A tryptophan flanked by phenylalanines marks a hydrophobic patch on alpha-1,2-fucosyltransferase from Desulfovibrio. A 66-residue minibinder lays its first helix across this patch and pairs its second strand with a target strand. All structures and effects here come from computational prediction, and none is confirmed by experiment.

Target: MRRVLFALPIAIHGYIAEPSFNYWSGIERVQAPAQLSGFWQTERYFTHEARQIRTDFAFPALPEHIAFGLQSKIAAVQHSISVHVRMGDYINNPAAAMHNVITPQYYARALQYFYKKYGACSLFLFSDEPDNAASSFDPQGHELTIVDTKTEAHHDMHLMSLCRHHIIANSSFSWWGAWLGGEGGVTIAPSRWFTTSNINAVDVCPAAWLRVEP

Starting binder: MSETQRIIRRLIAIGFAAKANLKEKYKGMSREEAKKILEKLLKENGVKEGDAFVYYEGDKKVLKLI

The predicted pose of the binder on its target:
């Protein structure tokens, strides 16, 4: 009996709280009925469904004024880089303070990587506070376009996905903007996702993304 | 991979993506409004009401499979 139980997959039912931010292999044994509570923030949960998920999440066409403006501008350059800068939620929300990790040096290091590799690229800056982000952002010799559509958030994520390269924040929004992007580009992500060093979150970003000290 | 596992994996991706969009676009929106939008996205991605549904406990999403 014990040898048989040891050799067989054990089904998991009921209420399941996510054990860690990293991939939990016990998900492979979960069966209905079940309740899964948590963030579940790693592509490792859905890599083998990635093609279907990209199809499912295909964006509808952008409104004409965006299509003829920013979308066309992104399409016209070889090395477009989406840059995500979060201003408001970290500062005004104490529960979000553990995400206050990103420094100006993170962007400087990421932009130096692209400059060394390709020379001057075309940056497209996305932010919850575009004017404030633009006033403090140093493009490091790259061309800079401020994205301020004043429209739906999924328009911004769609525009991010159209860029060849990505510099993300520790944000699920820019994570998805980059993940839904085409092949062949470079994605830079922060090497730490939380201020608290005792939270292991190495699986949050795909292994293929370049990690830069935030 | 079983059909149940494929549904679980799709729901995880949908919930992760929907929370990202909801948080950025619908700041200040009630959780009931956010739930309706997430349920619509789940339906649009082939998950029927009654087979599974999602609700929030604070900032955590809970996926319930029936």
């Amino acid at each position: 009996m014990r040898r048989v139980l040891f050799a067989l997959p054990i089904a998991i039912h009921g209420y399941i709280a996510e054990p860690s931010f990293n991939y939990w292999s016990g998900i492979e044994r979960v069966q209905a009925p079940a309740q899964l509570s948590g963030f579940w923030q790693t592509e490792r949960y859905f890599t083998h469904e990635a093609r279907q998920i990209r199809t499912d999440f295909a964006f509808p066409a952008l409104p004409e004024h965006i299509a003829f403006g920013l979308q066309s501008k992104i399409a016209a350059v070889q090395h477009s880089i989406s840059v995500h800068v979060r201003m408001g939620d970290y500062i005004n929300n104490p529960a979000a303070a553990m995400h206050n990790v990103i420094t100006p040096q993170y962007y400087a290091r990421a932009l130096q990587y692209f400059y060394k590799k390709y020379g001057a690229c075309s940056l497209f800056l996305f932010s919850d506070e575009p004017d404030n982000a633009a006033s403090s952002f140093d493009p490091q010799g790259h061309e800079l376009t401020i994205v301020d559509t004043k429209t739906e958030a999924h328009h911004d994520m769609h525009l991010m996905s159209l860029c060849r390269h990505h510099i993300i924040a520790n944000s699920s929004f820019s994570w998805w903007g980059a993940w839904l992007g085409g092949e062949g580009g470079v994605t830079i992500a922060p090497s730490r996702w939380f201020t608290t060093s005792n939270i292991n979150a190495v699986d949050v970003c795909p292994a293929a993304w370049l990690r830069v000290e935030p | 991979m079983s059909e149940t596992q494929r549904i679980i994996r799709r729901l995880i991706a949908i919930g992760f993506a929907a929370k990202a969009n909801l948080k950025e676009k619908y700041k200040g929106m009630s959780r009931e409004e956010a739930k309706k939008i997430l349920e619509k996205l789940l339906k649009e991605n082939g998950v029927k009401e009654g087979d599974a549904f999602v609700y929030y406990e604070g900032d955590k999403k809970v996926l319930k499979l029936i």

Each candidate is made from, and compared with, the best design so far, called the parent. Substitutions are always in the binder.

What comes of changing phenylalanine 16 to isoleucine and lysine 64 to leucine?

Result: The candidate is predicted to bind worse. In the parent, Phe16 on the first helix nestles among target Phe46, Trp175 and Trp176, while Lys64 on the second strand meets target Gln35. The candidate cannot be placed reliably, so its contacts are unknown. Isoleucine may fit that aromatic hollow poorly.

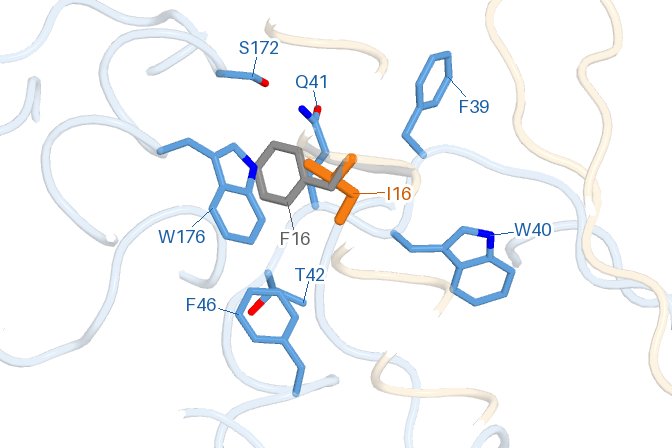
Phenylalanine 16 (gray) to isoleucine (orange), with target residues including Phe46 and Trp176 in blue. Each close-up shows one of several predicted models, with close polar atoms joined by dashes; the discussion ignores those that don't recur across predictions.

How about arginine 6 to lysine, lysine 61 to valine and lysine 64 to phenylalanine?

Result: The modelled interface is essentially unchanged, and the parent stays. Lys6 still touches target Glu49 but lacks the salt bridge. Val61 keeps the backbone hydrogen bond with target Gly38 while losing target Phe39 and Trp40, and Phe64 still meets target Gln35. The lost contacts may be dispensable, or offset within the trio.

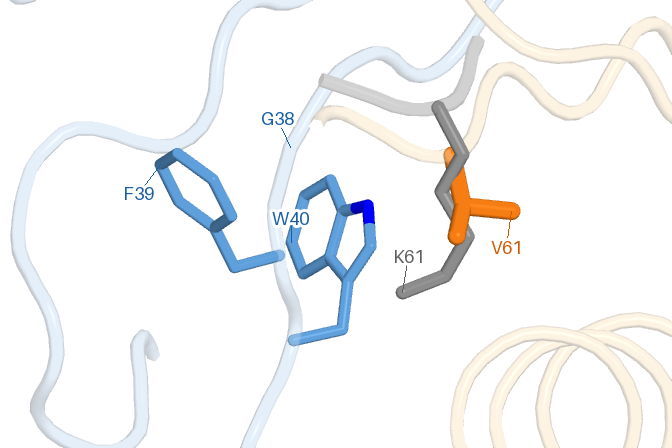
Lysine 61 to valine, beside target Gly38, Phe39 and Trp40.

What follows from glutamine 5 to lysine with isoleucine 8 to methionine?

Result: The modelled interface deteriorates, and no dependable pose emerges. Early in the parent's first helix, Gln5 hydrogen-bonds to the backbone of target Ile27 and Val30, and Ile8 rests against both. An amide can donate and accept hydrogen bonds, which may suit this spot better than lysine's charged tip.

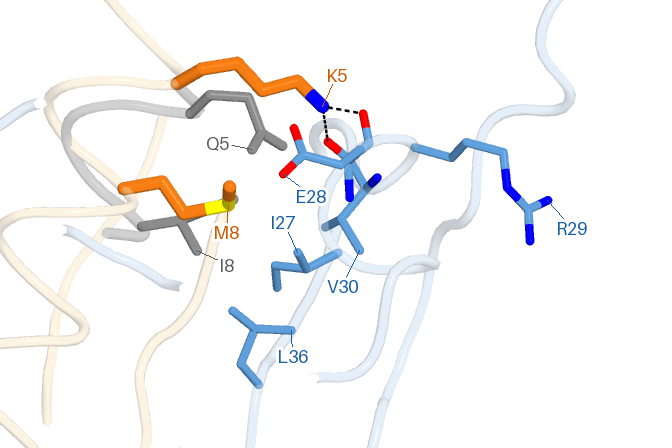
Glutamine 5 to lysine and isoleucine 8 to methionine, near target Ile27 and Val30.

What about arginine 6 to histidine, lysine 27 to isoleucine and glutamate 57 to aspartate?

Result: This combination is predicted to bind worse, with its placement uncertain. Histidine is unlikely to reproduce Arg6's salt bridge to target Glu49, but that loss is tolerated in the Lys6 candidate. The parent's Lys27 only grazes target Asp128, as Glu57 does target Tyr15 and Ser37, so the contacts leave the decline unexplained.

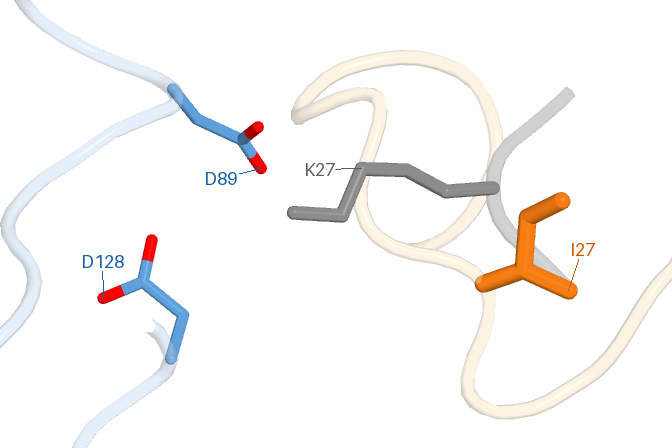
Lysine 27 to isoleucine, overlaid on the parent's pose near target Asp89 and Asp128.

How do glutamine 5 to methionine, lysine 19 to arginine and asparagine 45 to phenylalanine fare?

Result: The modelled interface deteriorates, leaving no trustworthy arrangement to inspect. In the parent, Lys19 merely brushes target Phe39, and Asn45 target Asp56 and Phe57. Methionine cannot supply Gln5's hydrogen bonds to the target backbone, a plausible cause that is not isolated.

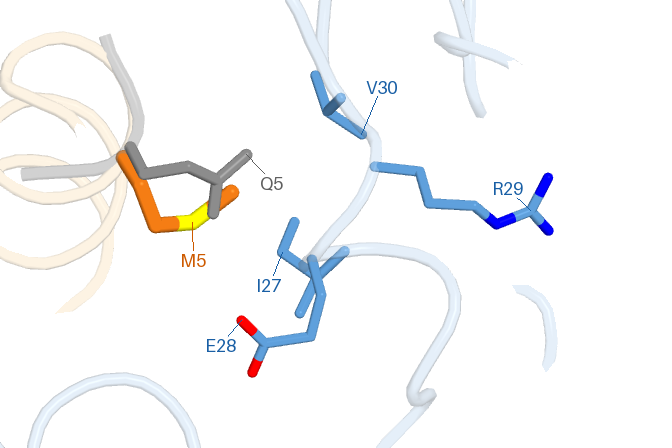
Glutamine 5 to methionine, beside target Ile27, Glu28 and Val30.

What happens with arginine 9 to methionine, arginine 10 to leucine and leucine 65 to glutamate?

Result: The candidate is predicted to bind worse and finds no convincing pose. The parent's Arg9 hydrogen-bonds to the backbone of target Tyr45, Arg10 forms a salt bridge with target Asp56, and Leu65 lies against target Ala32. Removing polar partners from the helix while charging a nonpolar strand contact could hurt in either place.

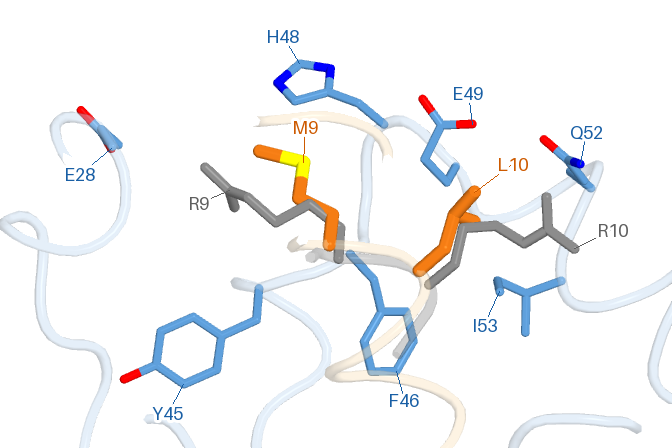
Arginine 9 to methionine and arginine 10 to leucine, near target Tyr45, Phe46 and Gln52.

And glutamine 5 to threonine, isoleucine 14 to arginine and phenylalanine 16 to tyrosine?

Result: The modelled interface deteriorates, and the new contacts cannot be read with confidence. Threonine may be too short for Gln5's hydrogen bonds, arginine brings charge where Ile14 meets target Phe57, and tyrosine adds a hydroxyl to Phe16's largely aromatic surroundings. Any of these could contribute.

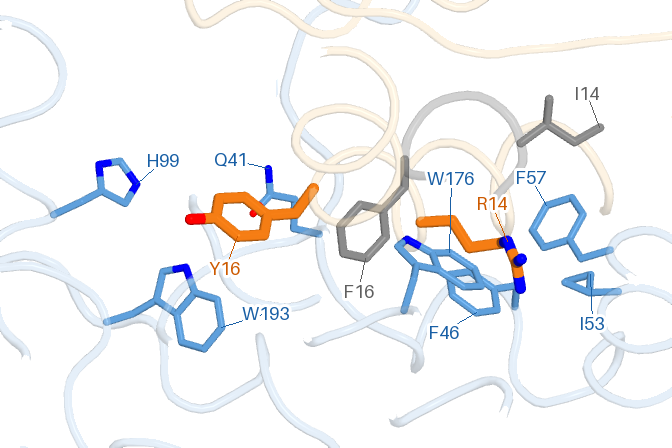
Phenylalanine 16 to tyrosine and isoleucine 14 to arginine, overlaid on the parent's pose near target Phe46, Phe57 and Trp176.

What does phenylalanine 16 to alanine do alongside alanine 20 to phenylalanine?

Result: This candidate is predicted to bind worse, with no well-defined placement. The ring moves one helical turn, from the hollow at target Phe46 and Trp176 to where Ala20 sits against target Ser172. That probably empties one space and crowds another.

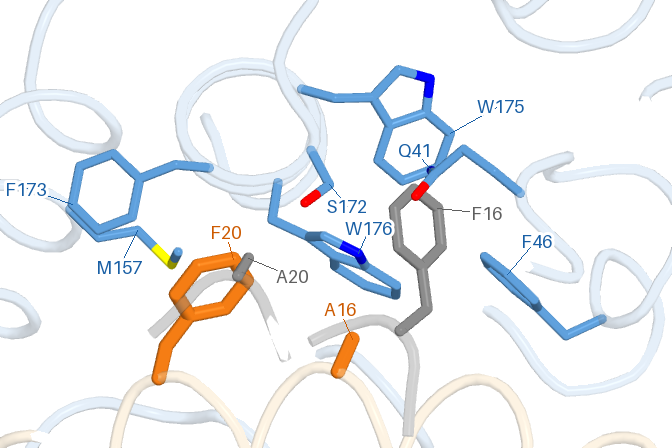
Phenylalanine 16 to alanine and alanine 20 to phenylalanine, among target Phe46, Ser172, Phe173 and Trp176.

What comes of lysine 19 to glutamate, leucine 41 to isoleucine and lysine 61 to proline?

Result: The modelled interface improves, and this candidate becomes the parent. Where Lys19 only skims target Phe39, Glu19 settles against it and hydrogen-bonds to target Ser172, whose hydroxyl suits a carboxylate. On the second helix, Ile41 reaches target Asp56, whereas Leu41 has no lasting contact. Pro61 gives up lysine's hydrogen bond to target Phe39 and contact with Trp40, but lies against target Gly38 and Phe39 and keeps the backbone bond to Gly38. The credit cannot be divided among them.

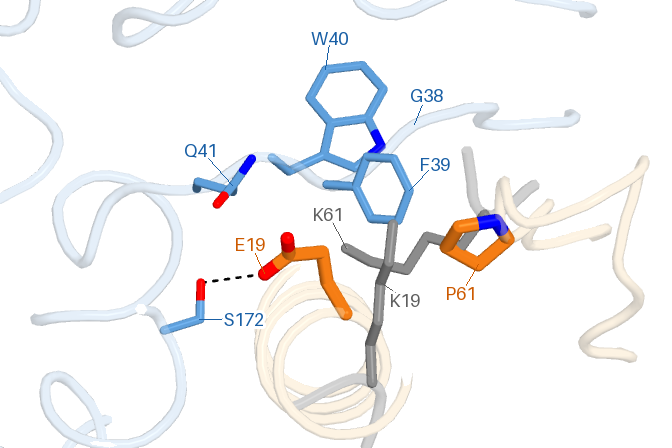
Lysine 61 to proline and lysine 19 to glutamate, near target Gly38, Phe39 and Ser172.

How about glycine 15 to alanine with lysine 23 to serine?

Result: The candidate is predicted to bind better, and both substitutions carry forward. Unlike glycine, Ala15 lightly touches target Gly38, Phe39 and Trp40, and neighbouring Phe16 gains a backbone hydrogen bond with target Phe39. In the loop, Ser23 loses lysine's faint contact with target Arg86. Alanine may steady the helix, and serine may relieve repulsion between positive charges.

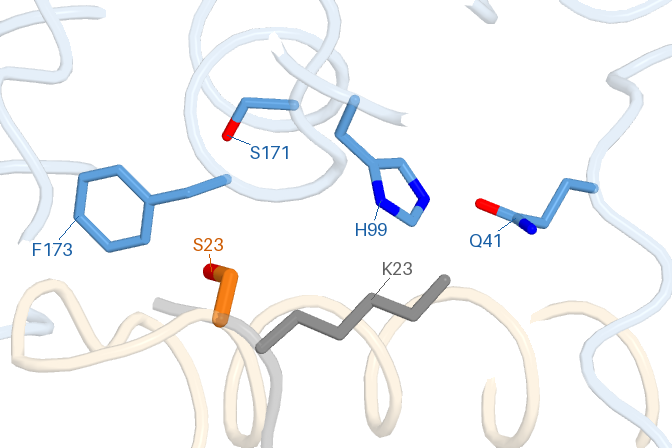
Lysine 23 to serine, with target Gln41, His99, Ser171 and Phe173.

What follows from arginine 9 to leucine, phenylalanine 16 to tyrosine and isoleucine 66 to leucine?

Result: The modelled interface deteriorates. Leu9 still touches target Tyr45 but cannot hydrogen-bond to its backbone. Tyr16 stays against target Trp175 and Trp176, gaining a backbone hydrogen bond to the latter, yet loses target Thr42, Phe46 and the bond with Phe39. Gln5 also loses its bond to target Val30, while position 66 remains marginal. Both helix substitutions are plausible causes.

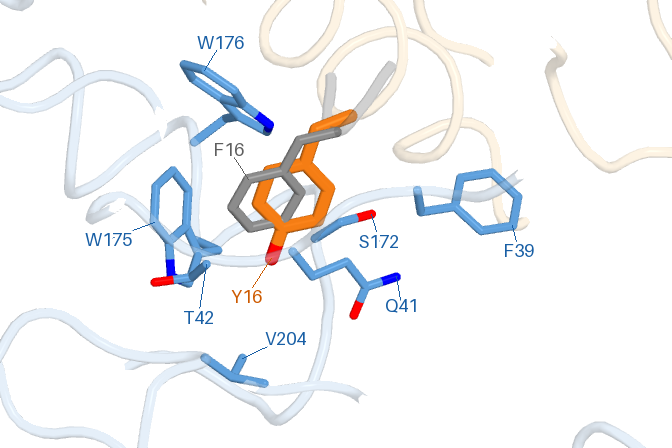
Phenylalanine 16 to tyrosine, among target Phe39, Thr42, Trp175 and Trp176.

How do alanine 17 to tryptophan, glutamate 57 to alanine and valine 62 to aspartate fare?

Result: The candidate is predicted to bind worse. Asp62 keeps valine's contact with target Ser37 and adds hydrogen bonds to it and target Gln35, but Ala57 loses glutamate's bond to target Tyr15. Trp17 meets the same target Phe57 and Trp176 as alanine. Its bulk may shift the helix, since Ala13 loses target Phe57 and Phe16 loses target Thr42 and its bond with Phe39.

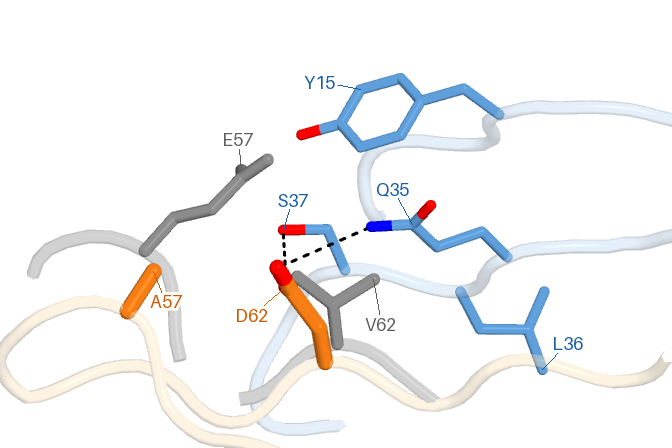
Valine 62 to aspartate and glutamate 57 to alanine, beside target Tyr15, Gln35 and Ser37.

What happens with glutamate 44 to serine, valine 47 to leucine and isoleucine 66 to serine?

Result: The modelled interface improves greatly, making this the new parent. Glu44 on the second helix sits near target Asp56, so neutral Ser44, which makes no lasting contact, probably relieves repulsion. Position 47 stays off the target, and position 66 still only grazes target Ala32 and Pro33. Elsewhere, Tyr26 gains a hydrogen bond to target Asp156, Ala13 reaches target Trp176, and Arg9 takes over from Ile8 against target Ile27. The benefit looks indirect, and no substitution is tested alone.

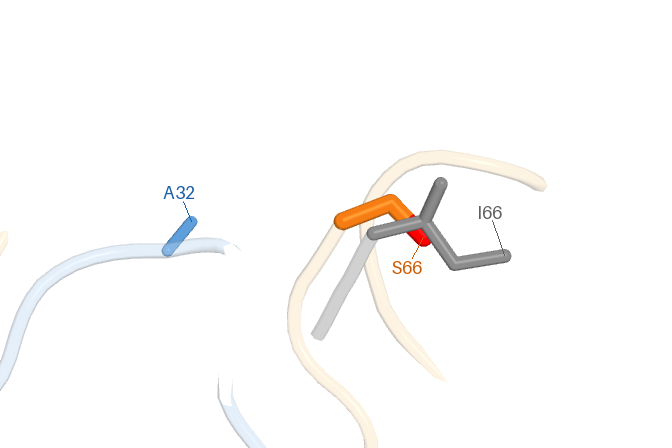
Isoleucine 66 to serine, near target Ala32.

What about alanine 20 to tryptophan, lysine 60 to leucine and valine 62 to leucine?

Result: This design is predicted to bind worse. Leu60 adds target Phe39 to its contacts, and Leu62 adds target Tyr15 and Gln35, but Trp20 loses alanine's hold on target Ser172 and Phe173. Ile41 and Tyr55 part from target Asp56 and Gln35 respectively, and Glu57 loses its bond to target Tyr15. Tryptophan may not fit, and Leu62 may displace its neighbours.

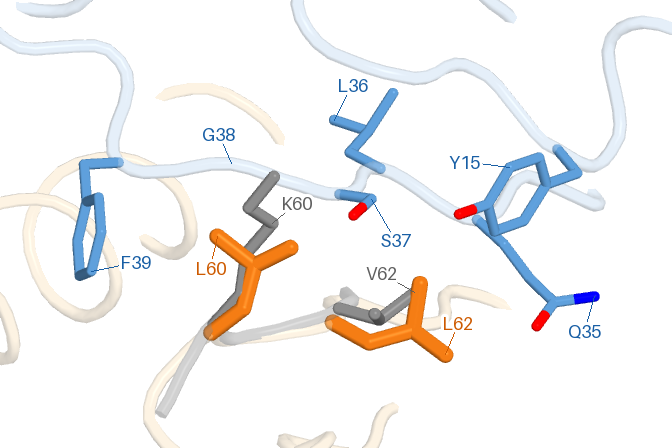
Valine 62 to leucine and lysine 60 to leucine, along target Tyr15, Gln35, Ser37 and Phe39.

What does alanine 13 to leucine do alongside leucine 65 to phenylalanine?

Result: The modelled interface deteriorates sharply. Leu13 touches the same target Phe46, Ile53, Phe57 and Trp176 as alanine, but Ile14 loses target Phe57, and Arg9 trades target Ile27 and Phe46 for a hydrogen bond to target Tyr23. This suggests that leucine wedges the helix outward. Phe65 may also contribute, shifting from target Ala32 to Leu36 while keeping the backbone bond with target Ala34.

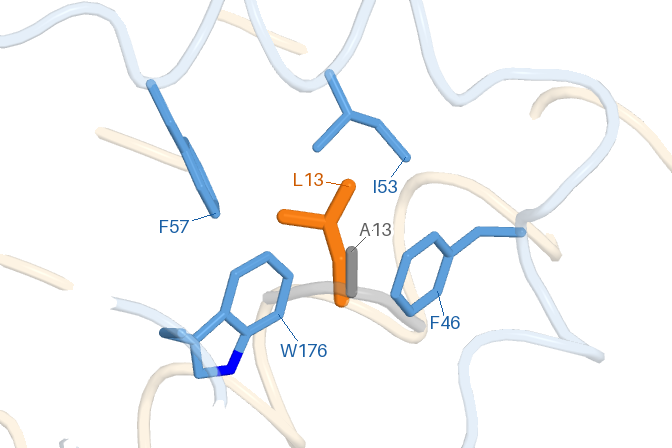
Alanine 13 to leucine, among target Phe46, Ile53, Phe57 and Trp176.

Which design comes out best overall?

It combines glycine 15 to alanine, lysine 19 to glutamate, lysine 23 to serine, leucine 41 to isoleucine, glutamate 44 to serine, valine 47 to leucine, lysine 61 to proline and isoleucine 66 to serine. Its pose is confident, and it is predicted to bind far better than the start.

Final binder: MSETQRIIRRLIAIAFAAEANLSEKYKGMSREEAKKILEKILKSNGLKEGDAFVYYEGDKPVLKLS

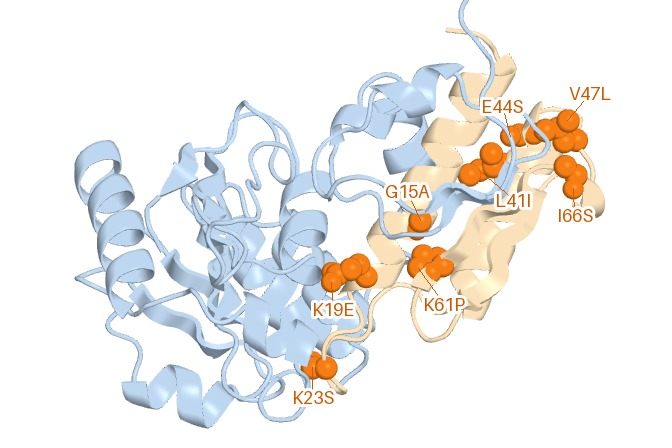
The final complex, with the target pale blue, the binder pale orange and the substituted side chains as orange spheres.

What does this target want from a binder?

The predictions favor a helix that sets Phe16 among target Phe46, Trp175 and Trp176, with small alanines at 13, 17 and 20 and nonpolar Ile12 and Ile14 alongside. Around this core, they favor Gln5 and Arg9 bonding to the target backbone, Glu19 to target Ser172, Tyr26 to target Asp156 and Glu57 to target Tyr15. Binder positions 61, 63 and 65 supply backbone pairing with target Gly38, Leu36 and Ala34.

Because the substitutions come in groups, these preferences are inferences. On that footing, the predictions argue against replacing Phe16, enlarging the helix's close-fitting alanines, removing its hydrogen-bond donors, or placing negative charge beside target Asp56.